Client: My target is a Crinkler effector protein N-terminal domain-containing protein from Glomeromycetes: MLGCIILGEENAFPVDFDTNKTIGHLKGAIKEQAGLVEPAHKLILWRVNIPENEKYEIHEGINIKEMFRGEKLVSDLKTIGQVFKIPPPSEHIHIIVELPATTVLMNRNINILSTI

My starting antibody Fv is: VH: QVQLVQSGAEVKKPGSSVKVSCKASGGTDDDRRISWVRQAPGQGLEWMGWINITRGNKNYAQKFQGRVIITADESSNTAYMELNSLKSEDTAVYYCAKFADDDDDDDDDDDDDYTDIWGQGTMVTVSS VL: DIVLTQTPLSLPVSLGDQASISCRSSQSVTYFFGYRYFHWYLQKPGQSPKLLIYKVSNRASGVPDRFSGSGSGTDFTLKISRVEAEDLGVYFCSQESLRRRYTFGAGTKLELK

Co-folded model of the target and the binder:
């Protein structure tokens, strides 16, 4: 079980995992568990190891790599077992989820439709 | 090579504060994290905290949280350490250091240049 | 913060002796990613500390092969196969946690009998 937190939110949530499943499957499980509207493949996951009682230090604007030695998971096709080579410790945050930014293209498309 | 040059020795009274500077030269933007470490006479090393000069990110040792303020001036590539409410046990040499840092990607990625850079140290004496 | 406990604090030797210094951490510094940010420093009188061994077992540039480091989890060892006069000084173990916080051991003074 991996402890996950969405960057900018206060509460962590658990996600069950199978070491034979991919990071892409993990993103899908995170999307479902957290009820996210963002497409799963656009979620940005950071591998960390932060005691849950220190989760208040995780906030928007933090440099995850520099402050927590976090590693961005760039390959959706790697297995969870390849990323978490030994069982992760209990009562920790193992994944910080960073949501994608809103694009200017959607705003531009809305403006084009409204002027027709 | 990065070089770290610190401000000169200081004599302070108890209850006052001290601010030590550390000027980095010859470095690149991605190598700007500066740590502060002190050593009381005849004693061991104590890490106090670090700052990234470019980004302003900071980290403090639990022991010094609330007493130390680490700052930087990006335009002069200088880090500062200010220690408040000085006591006699704060008498020490204060070093700035750039600890080696790397991404350890695989066994073939040799870290031939894995080295620390240390400043010369600044003696701070707290006496009445 | 992680506490590093060095033993012994003083290690008297004769030149040519083998020397062994231990360092124990209060928590594992072998993180589940496989990273071990555990180092050894030598400080000679009047000098800044100098990196000797990095990441448990790697010798820093210019460090002779008579120095070796080993260990995992909470227990780490520095060995000197044949002590020379230039090896005298104070040895410190250190670690960087995944929270990017550093701690040092109290030091081991390697000195002549």
């Amino acid at each position: 079980m991996l402890g996950c937190i969405i960057l900018g939110e206060e509460n962590a949530f658990p996600v069950d995992f199978d070491t034979n499943k991919t990071i892409g499957h993990l993103k899908g499980a995170i999307k479902e568990q957290a009820g996210l509207v963002e497409p799963a493949h656009k979620l940005i996951l950071w591998r960390v190891n932060i005691p849950e009682n220190e989760k208040y230090e995780i906030h928007e604007g933090i440099n995850i790599k520099e402050m927590f030695r976090g590693e961005k998971l760039v390959s959706d096709l790697k297995t969870i077992g390849q990323v978490f080579k030994i069982p992760p410790p209990s009562e920790h945050i193992h994944i910080i989820v960073e949501l994608p930014a809103t694009t200017v293209l959607m705003n531009r498309n809305i403006n084009i439709l409204s002027t027709i | 090579q990065v070089q770290l040059v610190q401000s000169g020795a200081e004599v302070k009274k108890p209850g006052s504060s001290v601010k030590v500077s550390c000027k980095a030269s010859g470095g690149t933007d991605d190598d700007r994290r500066i740590s502060w470490v002190r050593q009381a006479p005849g004693q061991g090393l104590e890490w106090m905290g670090w700052i990234n000069i470019t980004r302003g990110n900071k980290n403090y040792a639990q022991k010094f949280q609330g007493r130390v303020i680490i700052t930087a001036d990006e335009s002069s590539n200088t880090a500062y350490m200010e220690l408040n409410s000085l006591k006699s046990e704060d008498t020490a040499v204060y070093y700035c250091a750039k600890f080696a840092d790397d991404d350890d990607d695989d066994d073939d990625d040799d870290d031939d240049d894995y080295t620390d850079i240390w400043g010369q140290g600044t003696m701070v004496t707290v006496s009445s | 913060d992680i506490v590093l406990t060095q033993t012994p604090l003083s290690l008297p030797v004769s030149l040519g002796d083998q020397a062994s210094i231990s360092c124990r951490s209060s928590q594992s510094v072998t993180y589940f990613f496989g990273y071990r940010y555990f180092h050894w420093y030598l400080q000679k009188p009047g000098q800044s500390p100098k990196l000797l061994i990095y990441k448990v077992s790697n010798r820093a540039s210019g460090v002779p092969d008579r120095f070796s480091g080993s260990g995992s989890g909470t227990d780490f060892t520095l060995k000197i196969s044949r002590v020379e006069a230039e090896d005298l000084g104070v040895y410190f173990c250190s670690q960087e946690s995944l929270r990017r916080r550093y701690t040092f051991g109290a030091g081991t003074k390697l000195e002549l009998k």

Where do they meet?

Consultant: The modelled site spans helical residues E57 and K65 through F68, strand residue R47, and loop residues including N49, E54, R69 and F84. All structures and binding outcomes here are computed, not measured. H: and L: mark the antibody's heavy and light chains, each numbered sequentially; target residues have no prefix.

Client: In CDR-L3, L:R99 forms salt bridges with E54 and E57, while L:R100 hydrogen-bonds to the K65 and E66 backbone. Which way does L:R99T+L:R100H move binding?

Consultant: Sharply downward, by prediction. No reliable pose emerges. Losing those polar contacts may matter, but neither mutation is isolated.

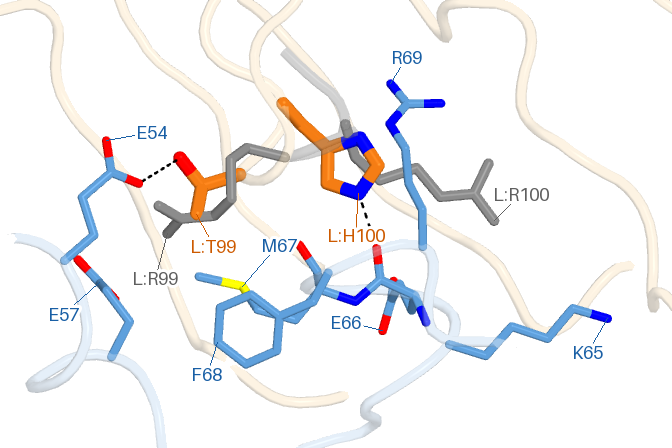
L:R99T+L:R100H near E54, E57 and E66, with old side chains gray, new ones orange and target residues blue. Dashes in these pictures mark polar contacts in a single prediction; a bond that most other predictions lack is treated as absent in the text.

Client: What is expected from L:R99G+L:R100P, replacing the same arginines?

Consultant: Binding is likely much impaired relative to the start, again without a dependable pose. Flexible glycine and rigid proline could both disturb the loop.

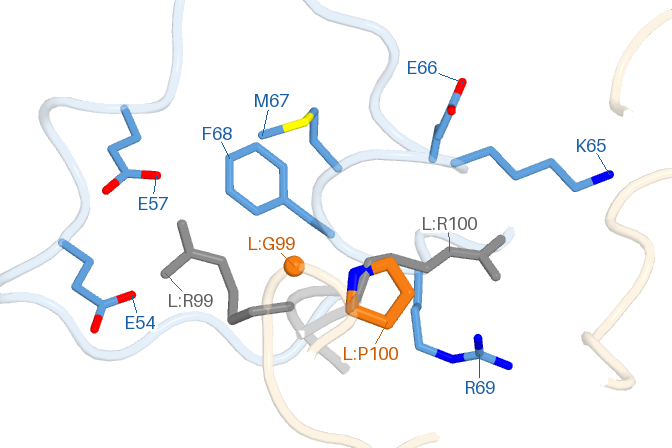
L:R99G+L:R100P near E54, E57 and E66.

Client: H:R55 in CDR-H2 grazes N63 and E66, and L:L98 in CDR-L3 rests against N49 and R69. Where does H:R55A+L:L98V stand?

Consultant: Behind the start in predicted binding. Alanine makes no lasting contact, and valine only brushes N49 and M67 through R69. Either shortening may cost useful reach.

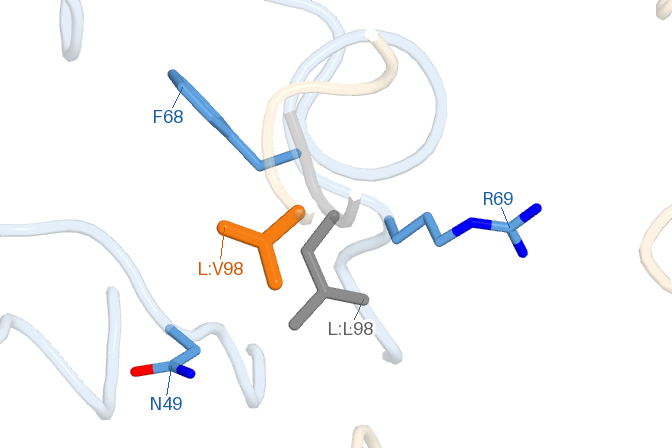
L:L98V beside N49, F68 and R69.

Client: L:F32 in CDR-L1 lies against N49, F84, I86, P88 and P89. Does L:F32S change the hold?

Consultant: Yes, it is predicted to loosen. The pose is uncertain, but small, polar serine plausibly gives up nonpolar packing that this design needs.

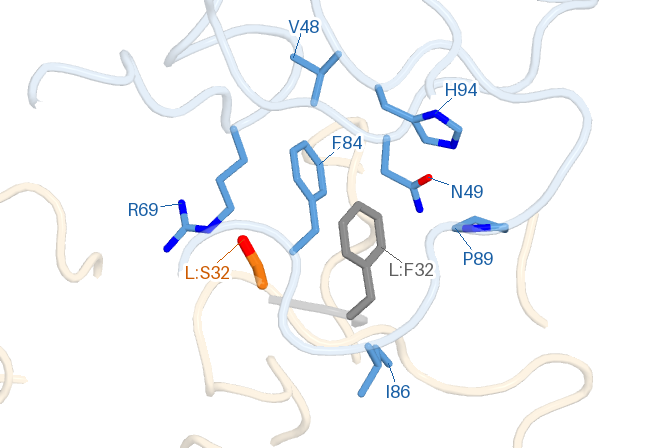
L:F32S laid onto the earlier pose, near N49, F84 and I86.

Client: H:N57 in CDR-H2 hydrogen-bonds to E66, and L:F33 in CDR-L1 leans on R47. Which direction does H:N57K+L:F33V take?

Consultant: Predicted binding barely moves, so the start stays. Lysine packs against E66, while valine meets Q82 and V83 and bonds to R47 through its backbone. Lost packing elsewhere, on M67 and F84, may offset these gains.

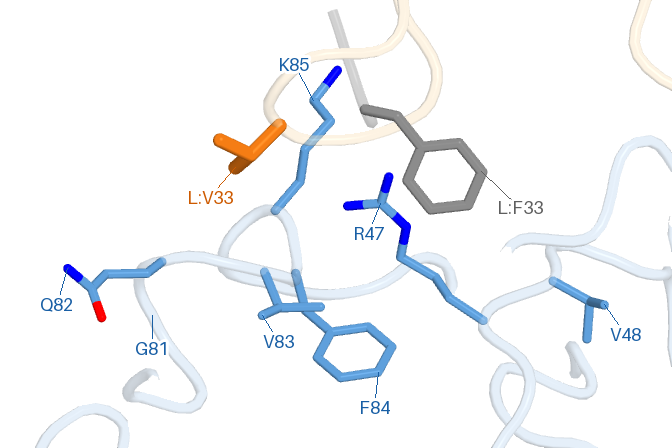
L:F33V beside R47, Q82 and V83.

Client: What about L:F33L+L:L98I, changing the ring on R47 and the leucine on N49 and R69?

Consultant: Binding is likely impaired against the start. No trustworthy pose explains it, though with both positions still hydrophobic, shape may matter.

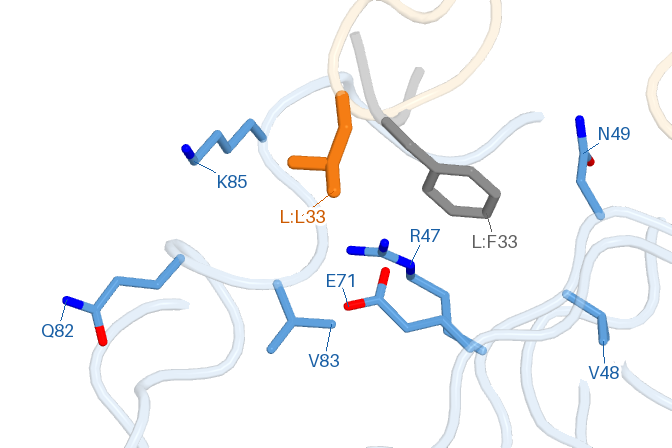
L:F33L near R47, V48 and N49.

Client: Where does H:N57D+L:R100K stand, given that both original residues hydrogen-bond to E66?

Consultant: Far behind the start in the predictions, with no settled pose. Aspartate could repel E66, and lysine keeps arginine's charge without its hydrogen-bonding geometry. Either could be responsible.

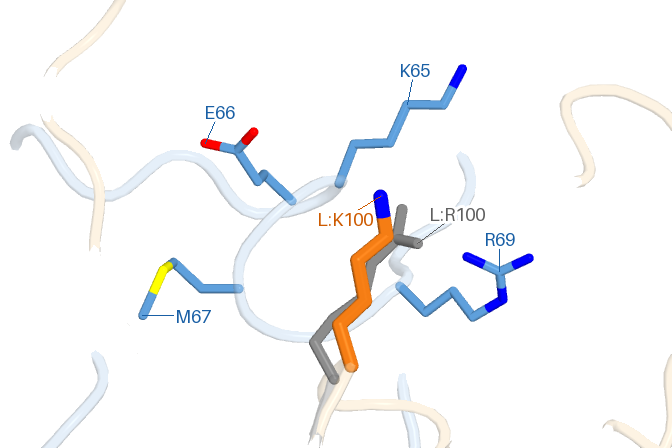
L:R100K laid onto the earlier pose, near K65, E66 and R69.

Client: H:D101 in CDR-H3 pairs with R69, and L:Y35 in CDR-L1 skims R47 and E71. Does H:D101E+L:Y35K hold any differently?

Consultant: Not really; expected binding is similar, and the start remains the best design so far. Glutamate keeps the R69 salt bridge, while lysine finds no stable partner. Either acid seems to serve.

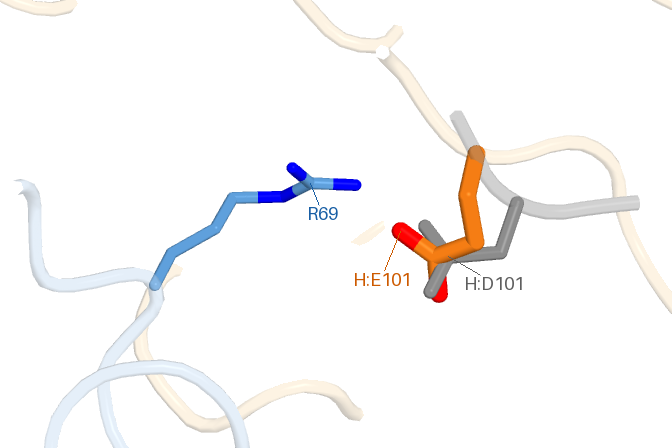
H:D101E beside R69.

Client: L:R99 touches F68 as well as pairing with E54 and E57. Which way does L:R99L go?

Consultant: Upward: predicted binding improves, making this the best design so far. Leucine packs against E57, M67 and F68, and its backbone hydrogen-bonds to that of M67. A shorter, uncharged side chain may suit this partly nonpolar patch, even at the cost of salt bridges.

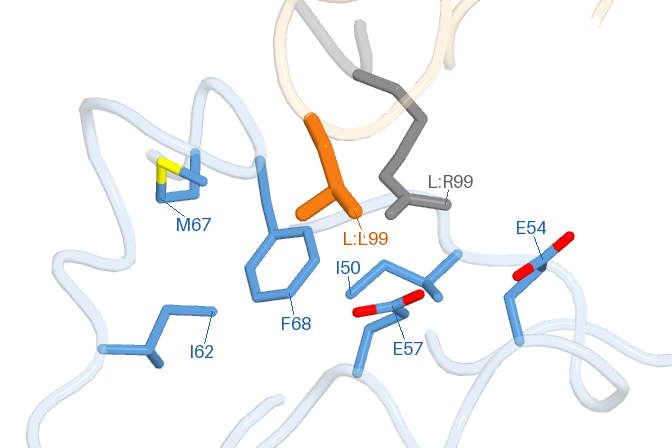
L:R99L among E54, E57, M67 and F68.

Client: Now L:F32 contacts R47, N49 and F84, while L:R100 bonds to the E66 backbone and lies against R69. What should I expect from adding L:F32Y+L:R100P?

Consultant: Likely weaker binding than with L:R99L alone. Tyrosine sits against R69 instead, and proline scarcely reaches E66 and M67. The lost hydrogen bond is a plausible cause, but the ring's contacts change too.

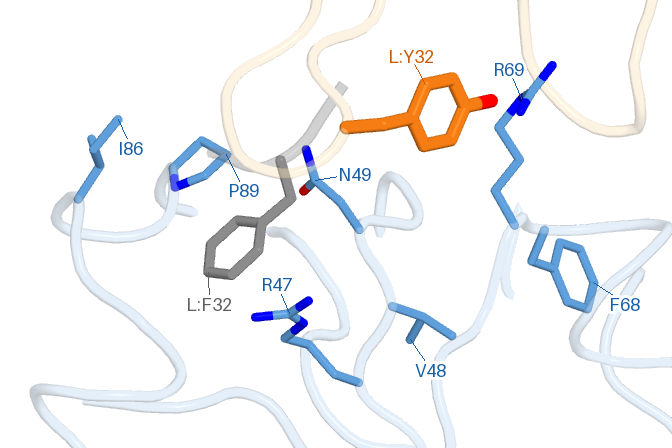
L:F32Y near R47, N49 and R69.

Client: Where does L:L99T stand, replacing the new leucine on E57, M67 and F68?

Consultant: About level in predicted binding, so leucine stays. Threonine hydrogen-bonds to E54 and packs against E54 and F68. That tolerance casts suspicion on histidine in L:R99T+L:R100H.

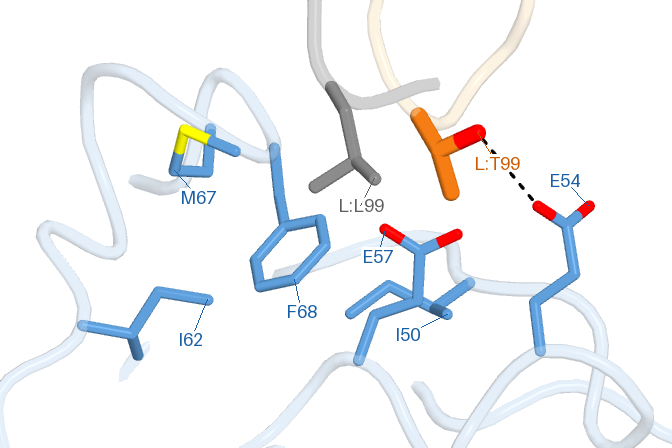
L:L99T among E54, M67 and F68.

Client: H:R33 in CDR-H1 forms a salt bridge with E66. Does H:R33V alter the hold?

Consultant: Yes, the modelled hold weakens. Valine hardly touches E66, and H:W50 loses its packing there too. Arginine's reach and positive charge probably help secure this glutamate.

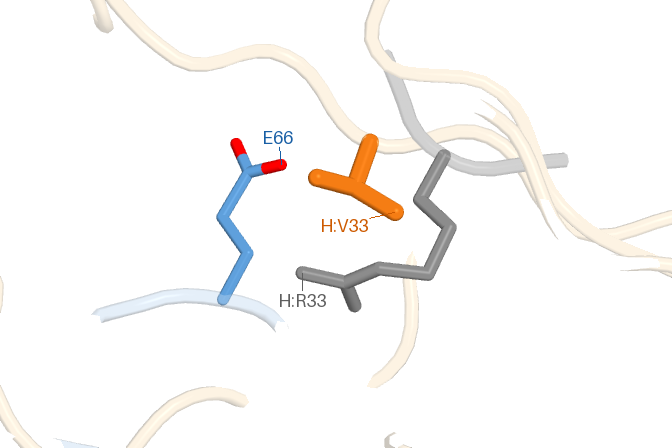
H:R33V beside E66.

Client: With L:R99L in place and L:F32 on R47, N49 and F84, which way does L:F32S move binding?

Consultant: Neither way appreciably, by prediction, and phenylalanine stays. Serine only brushes V48 and N49. The ring's importance seems to depend on the surrounding design, though the contacts do not explain why.

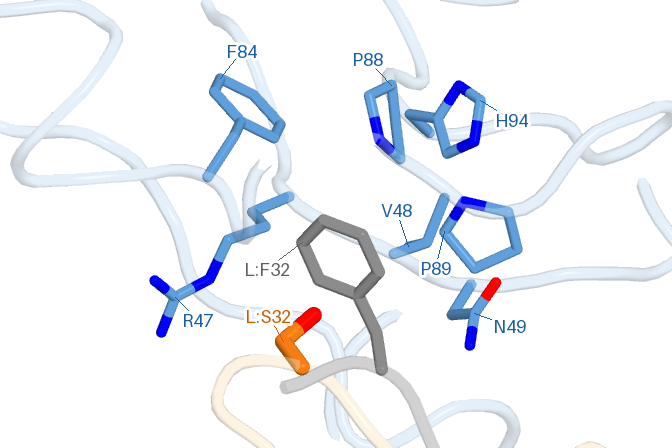
L:F32S near V48, N49 and F84.

Client: H:D31 in CDR-H1 has no consistent target contact, while H:N57 bonds to E66. What is expected of H:D31N+H:N57T?

Consultant: Likely improved binding, and both join L:R99L in the best design so far. Threonine keeps the hydrogen bond and adds packing on E66 and M67, while H:N31 still lacks a steady partner. That packing may help, but so might removing a negative charge.

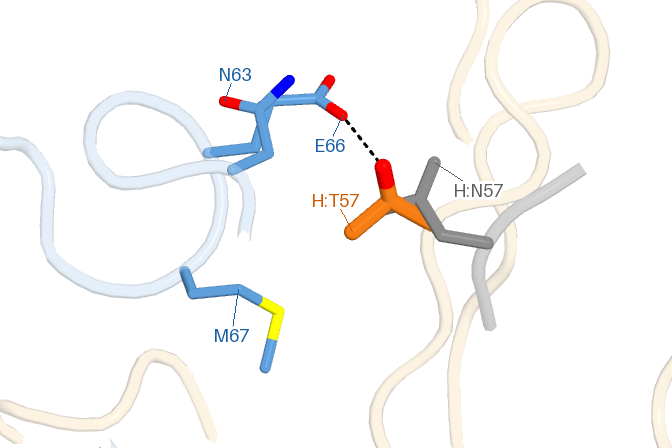
H:N57T beside N63, E66 and M67.

Client: L:R36 in CDR-L1 makes no stable contact; L:R100 bonds to the E66 backbone and now lies along M67, F68 and R69. Where does L:R36I+L:R100P stand?

Consultant: Far behind the best design so far in computed binding. Isoleucine gains no lasting contact, proline just grazes E66 and M67, and the pose shifts. H:T57 and H:N59 lose their packing on M67, suggesting that the disruption spreads across chains.

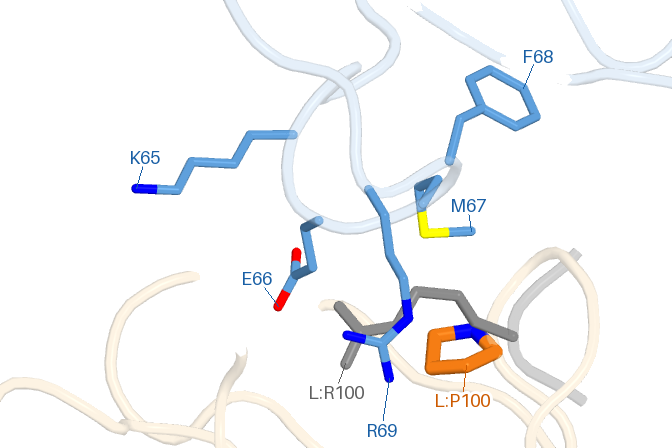
L:R100P near E66, M67, F68 and R69.

Client: Does L:R100P alone, replacing that same arginine, change the hold?

Consultant: Yes, it is predicted to weaken greatly. Proline again makes only glancing contact, and the same heavy-chain packing disappears. This mutation is enough by itself, probably because proline has neither arginine's reach nor its hydrogen-bond donors.

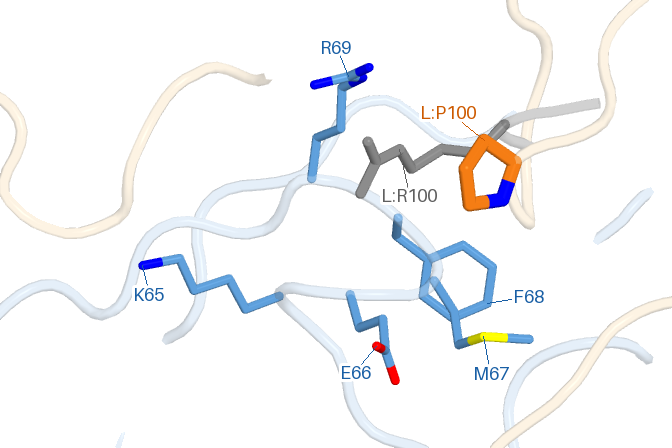
L:R100P beside the stretch from K65 to R69.

Client: H:R55 skims N63 and E66, and L:F32 now rests on R47, V48, N49 and F84. Which direction does H:R55F+L:F32Y take?

Consultant: Upward: predicted binding improves, and both are kept. H:F55 packs against E66, while L:Y32 retains the ring's contacts and adds a hydrogen bond to the V48 backbone. Either or both could supply the gain.

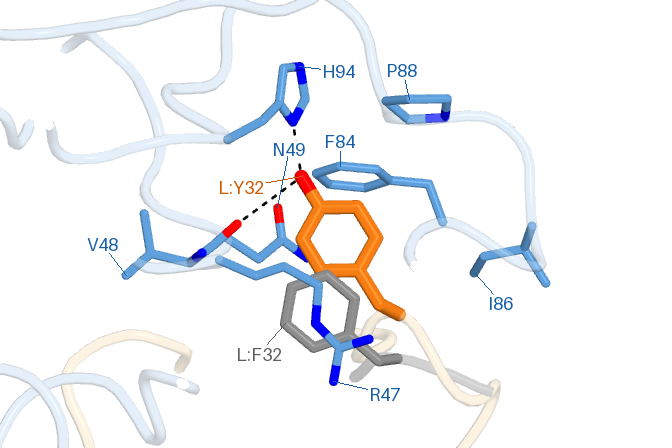
L:F32Y among R47, V48, N49 and F84.

Client: Which design is best overall?

Consultant: The one carrying H:D31N+H:R55F+H:N57T+L:F32Y+L:R99L. It is predicted to bind far better than the start, with a confidently modelled interface.

Its sequence is: VH: QVQLVQSGAEVKKPGSSVKVSCKASGGTDDNRRISWVRQAPGQGLEWMGWINITFGTKNYAQKFQGRVIITADESSNTAYMELNSLKSEDTAVYYCAKFADDDDDDDDDDDDDYTDIWGQGTMVTVSS VL: DIVLTQTPLSLPVSLGDQASISCRSSQSVTYYFGYRYFHWYLQKPGQSPKLLIYKVSNRASGVPDRFSGSGSGTDFTLKISRVEAEDLGVYFCSQESLLRRYTFGAGTKLELK

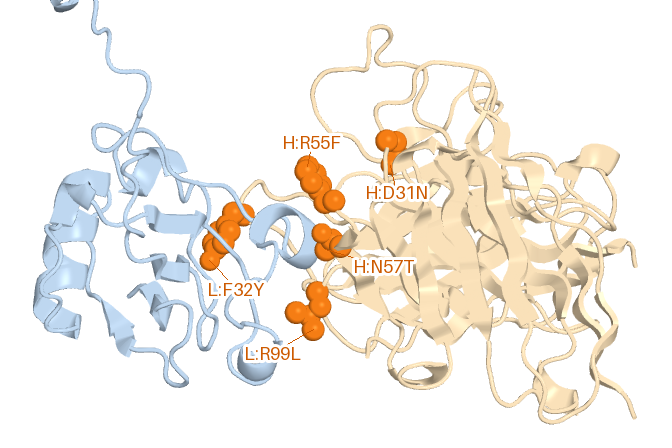
The final complex, with the target pale blue, the binder pale orange and side chains that differ from the start as orange spheres.

Client: What does this target want from a binder?

Consultant: The predictions favor surrounding the stretch from E66 to R69. E66 takes a positive charge from H:R33, a hydrogen bond from H:N52, and packing from aromatic H:W50 and H:F55 and compact H:T57. Its backbone bonds to L:R100, which is favored despite the like charge of nearby R69. R69 itself pairs with acids at H:101 and L:96 and hydrogen-bonds to L:Y37.

Beside that core, they favor uncharged leucine or threonine at L:99 against F68, and keeping leucine at L:98 against N49. Tyrosine at L:32 offers both packing and a hydrogen bond, though its gain appears only together with H:R55F.

They argue against proline at L:100 and valine at H:33, and for caution with any replacement of L:R100, since every design lacking it falls behind. They also favor judging each contact in context: the salt bridges at L:99 are dispensable, while serine at L:32 is costly in one design and tolerated in another.